# Editing a minibinder against a DUF385 protein

The target was a DUF385 domain-containing protein from Actinomycetes.

Target sequence, possibly a single domain: MKVVNPVVRRLAARGKAGDTLLILHFTGRKSGRPFDVPAGYHLVDGRVTVFTNSGWRHNFAGGRDIHVTLHGARRPARAVLVAEPDEVTTVYRGLITELGPAKAQRRLGIRINVDRVPSYDEIREAVTASGLSMIHVTP

Starting binder sequence: DEEELEEEFEELYKEFPDLFFEEIKKEGSDFPIDVFSREFDKMLARFLAARLPGKYKPVDDSELE

Co-folded model of the target and the binder:
């Protein structure tokens, strides 16, 4: 047994608890100040994806090389903002369908007020009205 | 140090989504779906700061540019 690294041991222990949070480390596009932002993430087709309509999402327009702390390790990453409503809606509805409405409400910070997965058009309206976007983070 | 902080965030994050949902489920709406992602982000930062005093200080979204 060669693995005695505390970071590796902690990652193994946490793997069973669902490692769904990361920390984005970036400089502000206007201020140049360093920021550390915790965010929940989801794997979408193997890609680390953060859904947000917070103002800080705009730091990643056009793509940006940053650092991310993920699974207990800080590493370089590229973060790309995707704000096109149909792209966001397609991915978001797929994720709601995969998780199911009950789990999606908790995992995505939403409330689903119908007894089904909302339709594409219903989700698109919410995406457009809220400005919901996604950020793809590639280590 | 940031790796240690992320580990503490991960442990606390196990409970945060359920706590947040209990707060938003009390509101009524005529829309099929309501998005609270900005509120989620804001409250997550505050929740982590409250549970880890001296280790994490949240920055208001308006200053994160």
């Amino acid at each position: 047994m060669k693995v005695v690294n505390p970071v590796v041991r902690r990652l193994a222990a946490r793997g069973k608890a669902g490692d769904t949070l990361l920390i984005l480390h970036f400089t502000g596009r206007k201020s140049g100040r360093p920021f550390d932002v915790p965010a929940g993430y989801h794997l979408v087709d193997g890609r680390v994806t953060v859904f947000t309509n917070s103002g800080w999402r705009h730091n990643f327009a056009g793509g940006r090389d940053i650092h991310v702390t993920l699974h207990g390790a800080r590493r370089p990453a590229r973060a790309v903002l995707v704000a096109e409503p149909d792209e966001v809606t397609t991915v978001y509805r797929g994720l709601i369908t995969e998780l199911g409405p009950a789990k999606a409400q908790r995992r995505l910070g939403i409330r689903i007020n119908v007894d089904r997965v909302p339709s594409y058009d219903e989700i698109r309206e919410a995406v457009t009205a809220s400005g919901l976007s996604m950020i793809h983070v590639t280590p | 140090d940031e790796e240690e902080l992320e580990e503490e965030f991960e442990e606390l994050y196990k409970e945060f989504p359920d706590l947040f949902f209990e707060e938003i489920k009390k509101e009524g709406s005529d829309f099929p779906i309501d998005v609270f992602s900005r509120e989620f982000d804001k409250m997550l930062a505050r929740f982590l700061a409250a549970r880890l005093p001296g280790k994490y200080k949240p920055v208001d979204d308006s200053e994160l540019e």

All structures and binding outcomes described here were computed, not measured.

## The binder's second helix and tail

Round 1 applied D18E/G28W/D41M/Y56L to the starting binder, the first baseline, and the variant underperformed it in silico by a wide margin. Originally, binder D18 formed a salt bridge with target R106, binder D41 hydrogen-bonded to target T52 and S54, and binder Y56 rested on target P38, while binder G28 only grazed target R111. Methionine could not supply aspartate's carboxylate, but the variant could not be placed reliably on the target, so the cause stayed uncertain.

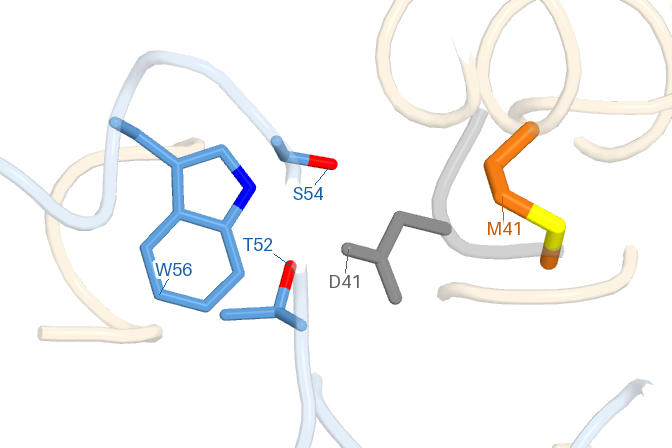
Binder D41M, with the variant overlaid on the baseline's pose, showing the old side chain in gray, the new one in orange and target T52, S54 and W56 in blue. Throughout, dashed lines are the polar contacts of just the one model drawn; the discussion ignores those that don't recur across predictions.

In round 2, D41Q/D61Y was predicted to destabilize the complex greatly. Binder Q41, in the second helix, kept the hydrogen bond to target T52 but lost the one to S54. In the tail, Y61 lay against target W56, giving up aspartate's bonds to the target backbone at G55 and W56. The binder also shifted, suggesting that short carboxylates suited this polar patch.

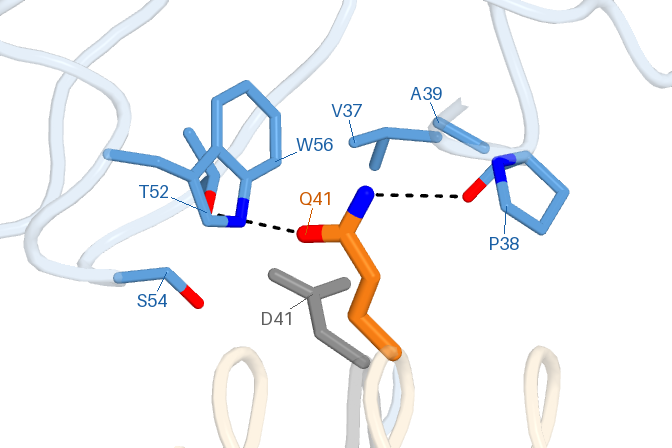
Binder D41Q beside target T52, S54 and W56.

Round 3 tried F20H/F21M/D41Q/E65S, which also underperformed heavily in silico. Replacing the first helix's phenylalanines removed their packing against target G109, Q105 and R106. In a shifted pose, binder Q41 bonded to the target backbone at G40 and F51, and binder S65 lacked glutamate's salt bridges to target R29 and K30. No single edit could be blamed.

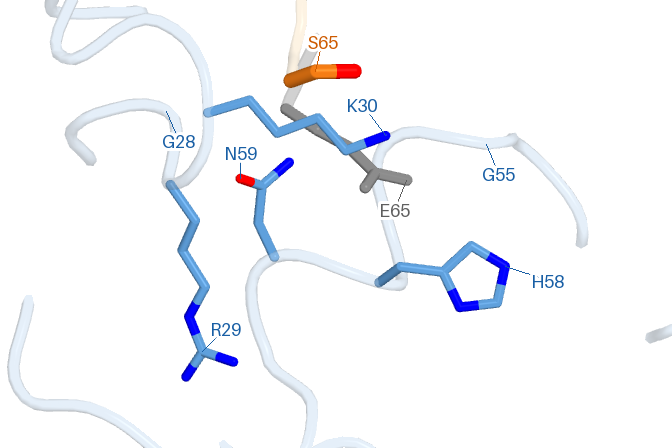
Binder E65S near target R29, K30 and N59.

With V35I/L64I, round 4 outperformed the baseline in silico, and both edits were carried forward. On the binder's strand, V35 had leaned on target S130, whereas the larger I35 also reached target I110, A126, V127 and L132. In the tail, I64 kept leucine's contacts with target F35, V37 and W56 and added F26. Fuller packing at these largely hydrophobic sites probably helped, though the edits were not tested apart.

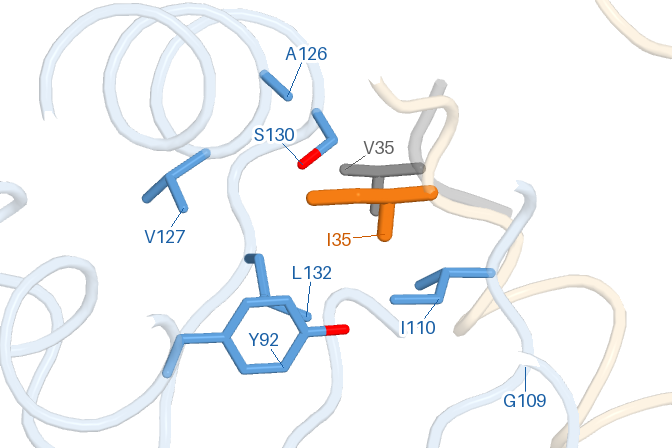
Binder V35I among target I110, A126, V127, S130 and L132.

## The binder's strand and its surroundings

Round 5 introduced E3K/E10I/F21N/R38N and was predicted to destabilize the complex relative to the new baseline. Binder K3 lost the packing on target G72 and A73, and binder N21 kept target R106 but let go of Q105. Binder I10 remained marginal, while binder N38 gained a hydrogen bond to target S54. Lost packing along the first helix may have outweighed that gain.

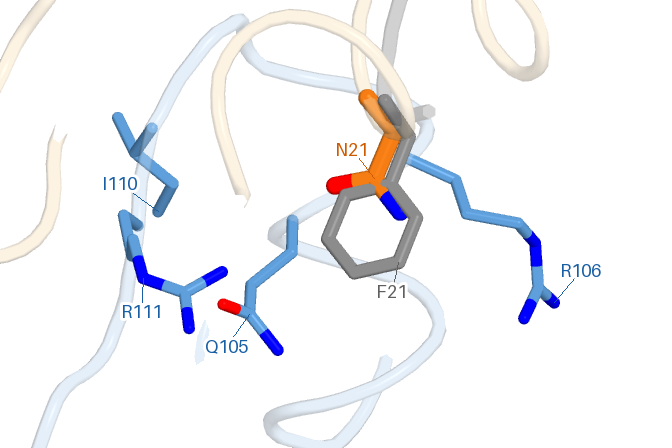
Binder F21N beside target Q105 and R106.

In round 6, E6Q/E15D/K25R/I35A underperformed severely in silico. Binder A35 reached only L132 in the target pocket that isoleucine had filled, and binder Q6 lost glutamate's contacts with target I23, T69 and G72. Binder R25 dropped a backbone hydrogen bond to target R111, while binder position 15 stayed off the interface. An underfilled pocket was a plausible contributor.

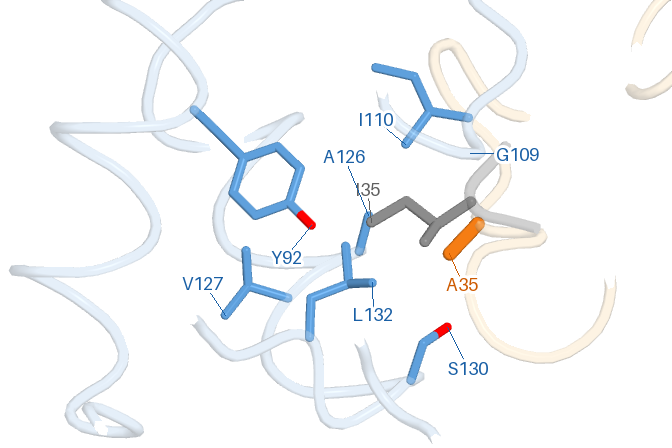
Binder I35A with target I110, A126, V127 and L132.

Round 7, F20L/S29T/F36Q/Y56R, brought a large predicted destabilization. Binder F36 had paired its backbone with target G109 and packed against target R111, as aromatic rings often do with arginine; Q36 did neither. Binder L20 and R56 lost touch with target G109 and P38, respectively, although binder T29 kept its backbone bond to target N113. The pose moved, perhaps for lack of aromatic support.

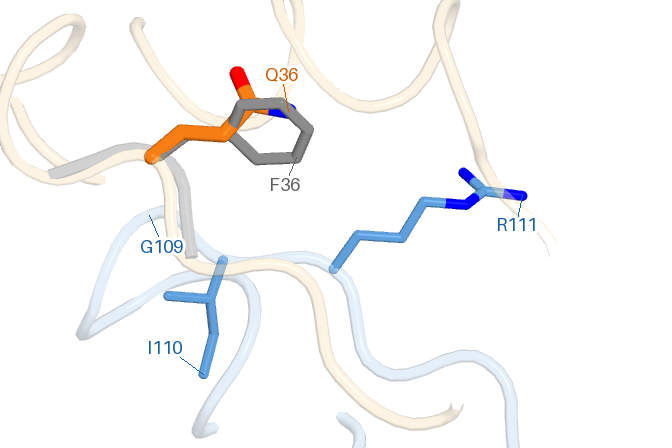
Binder F36Q next to target G109, I110 and R111.

## Around the target's T52–W56 segment and G109

E3Q/D61L underperformed the baseline in silico in round 8. Binder L61 packed against target V37 and W56, but its side chain could not accept hydrogen bonds from the target backbone as aspartate had. Farther along the tail, backbone bonds to target N59 and S31 were lost, and binder Q3 merely brushed target G72. As in round 2, added bulk seemed a poor trade for binder D61's polar contacts.

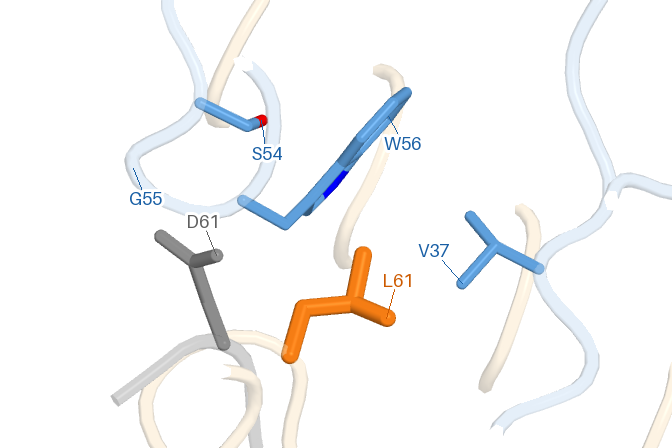
Binder D61L near target V37, S54, G55 and W56.

Round 9 combined F36M/D41E, a pair predicted to destabilize the complex. Binder M36 preserved the backbone bond to target G109 but not the packing on R111, and neighboring binder I35 lost target I110. Binder E41 still bonded to target T52 and S54 and added W56. Either the missing ring or the longer acid could have been responsible.

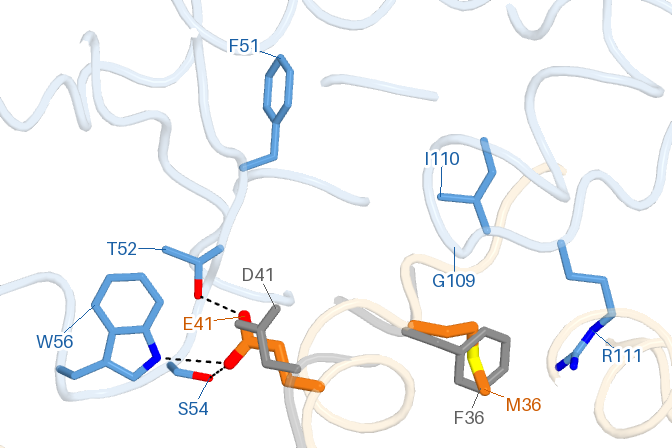
Binder F36M/D41E with target T52, S54, W56, G109 and R111.

The round 10 variant, E10D/S37T, underperformed in silico. Binder T37 gained a hydrogen bond to target N53 and packing on L132, while binder D10 lost a faint contact with target L21. Elsewhere, binder E2, E6 and I35 parted from target R74, T69 and I110, respectively, so local gains may have been offset by other losses.

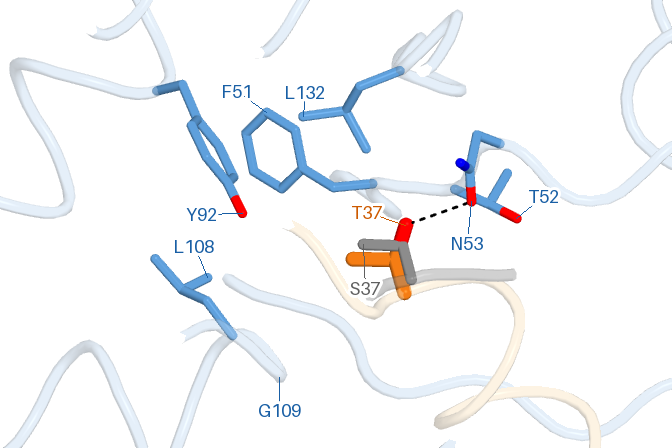
Binder S37T among target T52, N53 and L132.

In round 11, I35L/F36Q was predicted to be strongly destabilizing. Binder L35 still occupied the pocket, gaining target Y92 but losing I110 and S130. Binder Q36 again lost both the backbone bond to target G109 and the packing on R111. That echo of round 7 pointed toward F36 as important, although leucine's different shape could also have mattered.

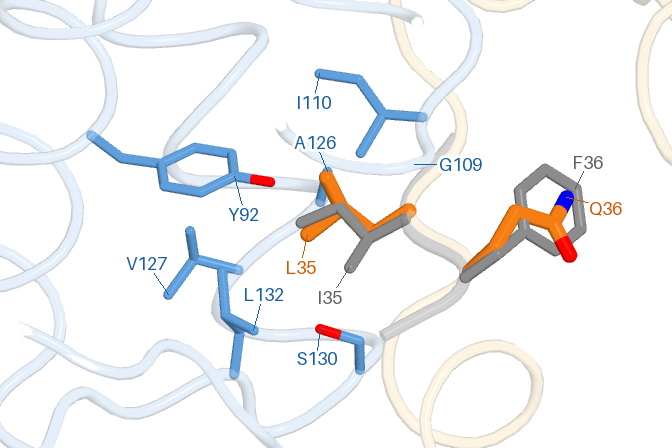
Binder I35L/F36Q near target Y92, G109, I110 and L132.

## The binder's helices and loops

Round 12 tested E10Q/P17Q/Y56F/E65S, which outperformed the round 4 baseline in silico and replaced it. Where E10 had only skimmed target L21, binder Q10 packed against target D19 and L21 and hydrogen-bonded to the backbone of T20 and L21. A neutral amide plausibly sat better beside acidic D19. Binder Q17 reached target R107, and binder F56 retained target P38. Binder S65 kept its backbone bonds to target S31 without the salt bridge to K30, so an edit from round 3's losing set proved tolerable in different company.

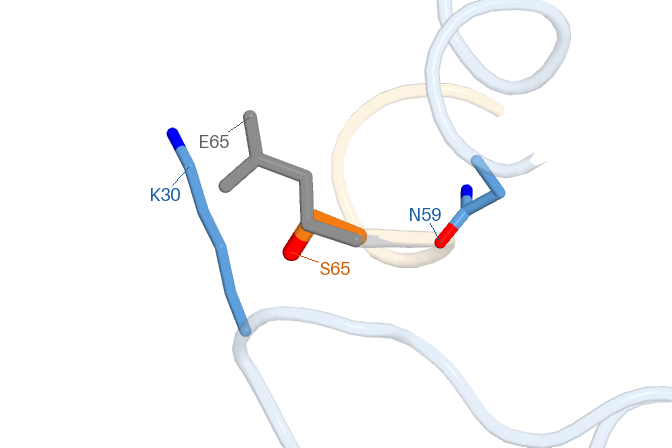
Binder E65S beside target K30 and N59.

A large predicted destabilization followed Q17N/F40I in round 13. The shorter binder N17 lost target R107, while binder I40 still touched target G109. The pose shifted, and binder I24 and I35 both lost target I110. The ring of F40 may have braced this region, but its role was not isolated.

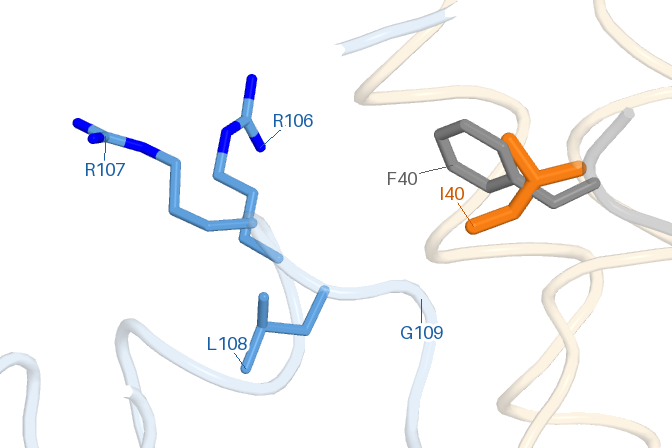
Binder F40I near target R106, R107, L108 and G109.

Round 14 made Y13T/K14Y/K25G/I64T and underperformed in silico. Binder T13 bonded to the backbone of target L21 but gave up tyrosine's packing on L21 and G40. Binder Y14 lost target G18, and binder T64 lost target F26. Binder G25 and T64 gained backbone hydrogen bonds, which apparently did not make up for the reduced packing.

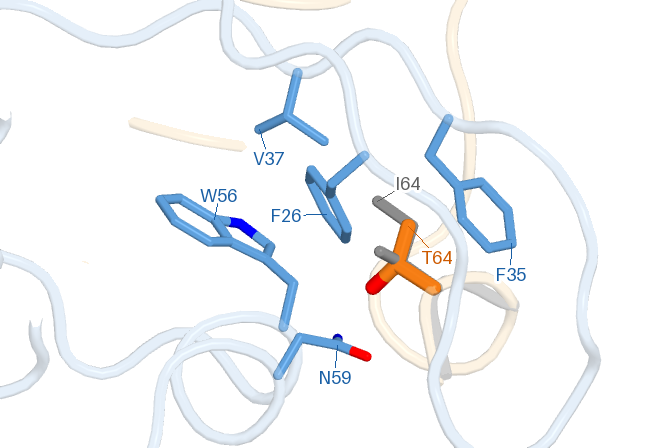
Binder I64T among target F26, F35, V37, W56 and N59.

In round 15, F9I/E27R was predicted to stabilize the complex and became the baseline. Binder I9 only grazed target L21, where phenylalanine had packed on L21 and I23, and binder R27 lost a backbone bond to target R111. Elsewhere, binder I24 gained packing on target R111, and binder R38 on target N53. The edited residues' own contacts did not explain the improvement.

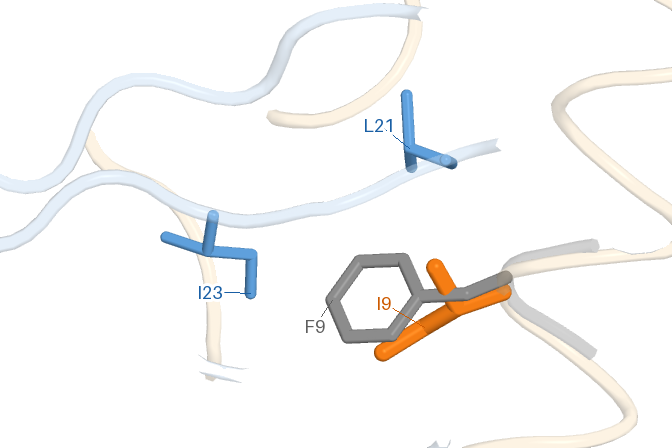
Binder F9I beside target L21 and I23.

Round 16, D34S/S37Q, roughly matched the baseline in silico and was not kept. Binder S34 preserved aspartate's hydrogen bonds to target R111 and N113. Binder Q37 replaced serine's glancing contacts with packing on target F51, T52 and L132 and a bond to the F51 backbone. However, binder I35 lost target I110 and binder F36 lost its bond to target G109, so gains and losses may have canceled.

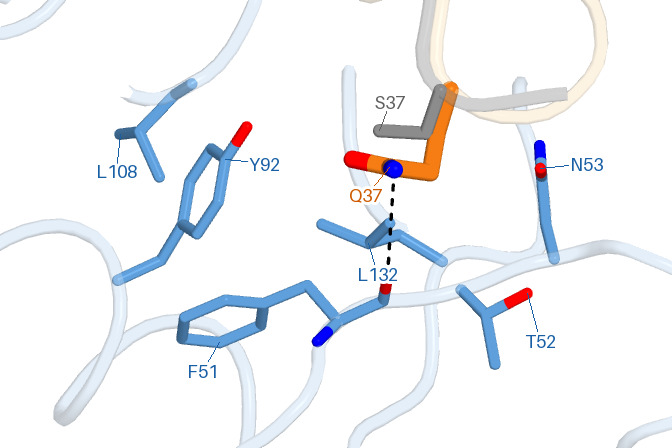
Binder S37Q among target F51, T52 and L132.

## The whole interface

The best design came from round 15 and far outperformed the start in silico. It carried F9I/E10Q/P17Q/E27R/V35I/Y56F/L64I/E65S.

Final binder sequence: DEEELEEEIQELYKEFQDLFFEEIKKRGSDFPIDIFSREFDKMLARFLAARLPGKFKPVDDSEIS

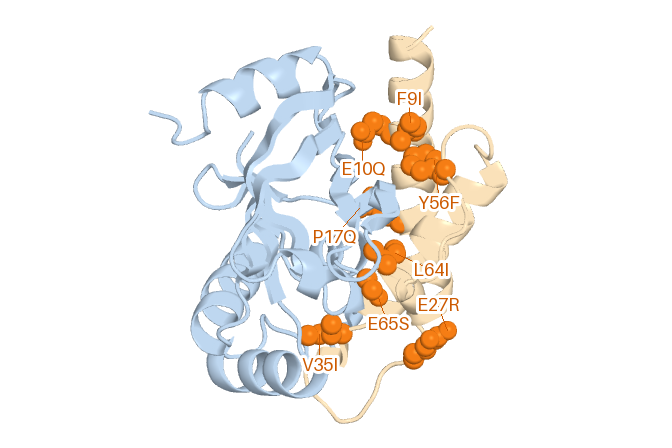
The final complex, with the target in pale blue, the binder in pale orange and side chains that differ from the start as orange spheres.

The predictions favored a binder whose residues 32–36 paired backbones with target N113, R111 and G109, with isoleucine at 35 filling the hydrophobic pocket and phenylalanine at 36 against target R111. They also favored keeping aromatic residues at binder positions 13, 20, 21, 40 and 56, and placing isoleucine at 64 against target F26, F35 and W56. The preferred polar contacts came from binder D41 and D61 along target T52–W56, and from binder Q10 beside target D19.

Variants fared worse in silico when they shrank binder I35 or I64, removed those rings, or replaced either aspartate, even where new contacts appeared. The ring at binder position 9 and the charge at 65 seemed dispensable. Because every round changed several residues, these preferences remained inferences from combinations of edits.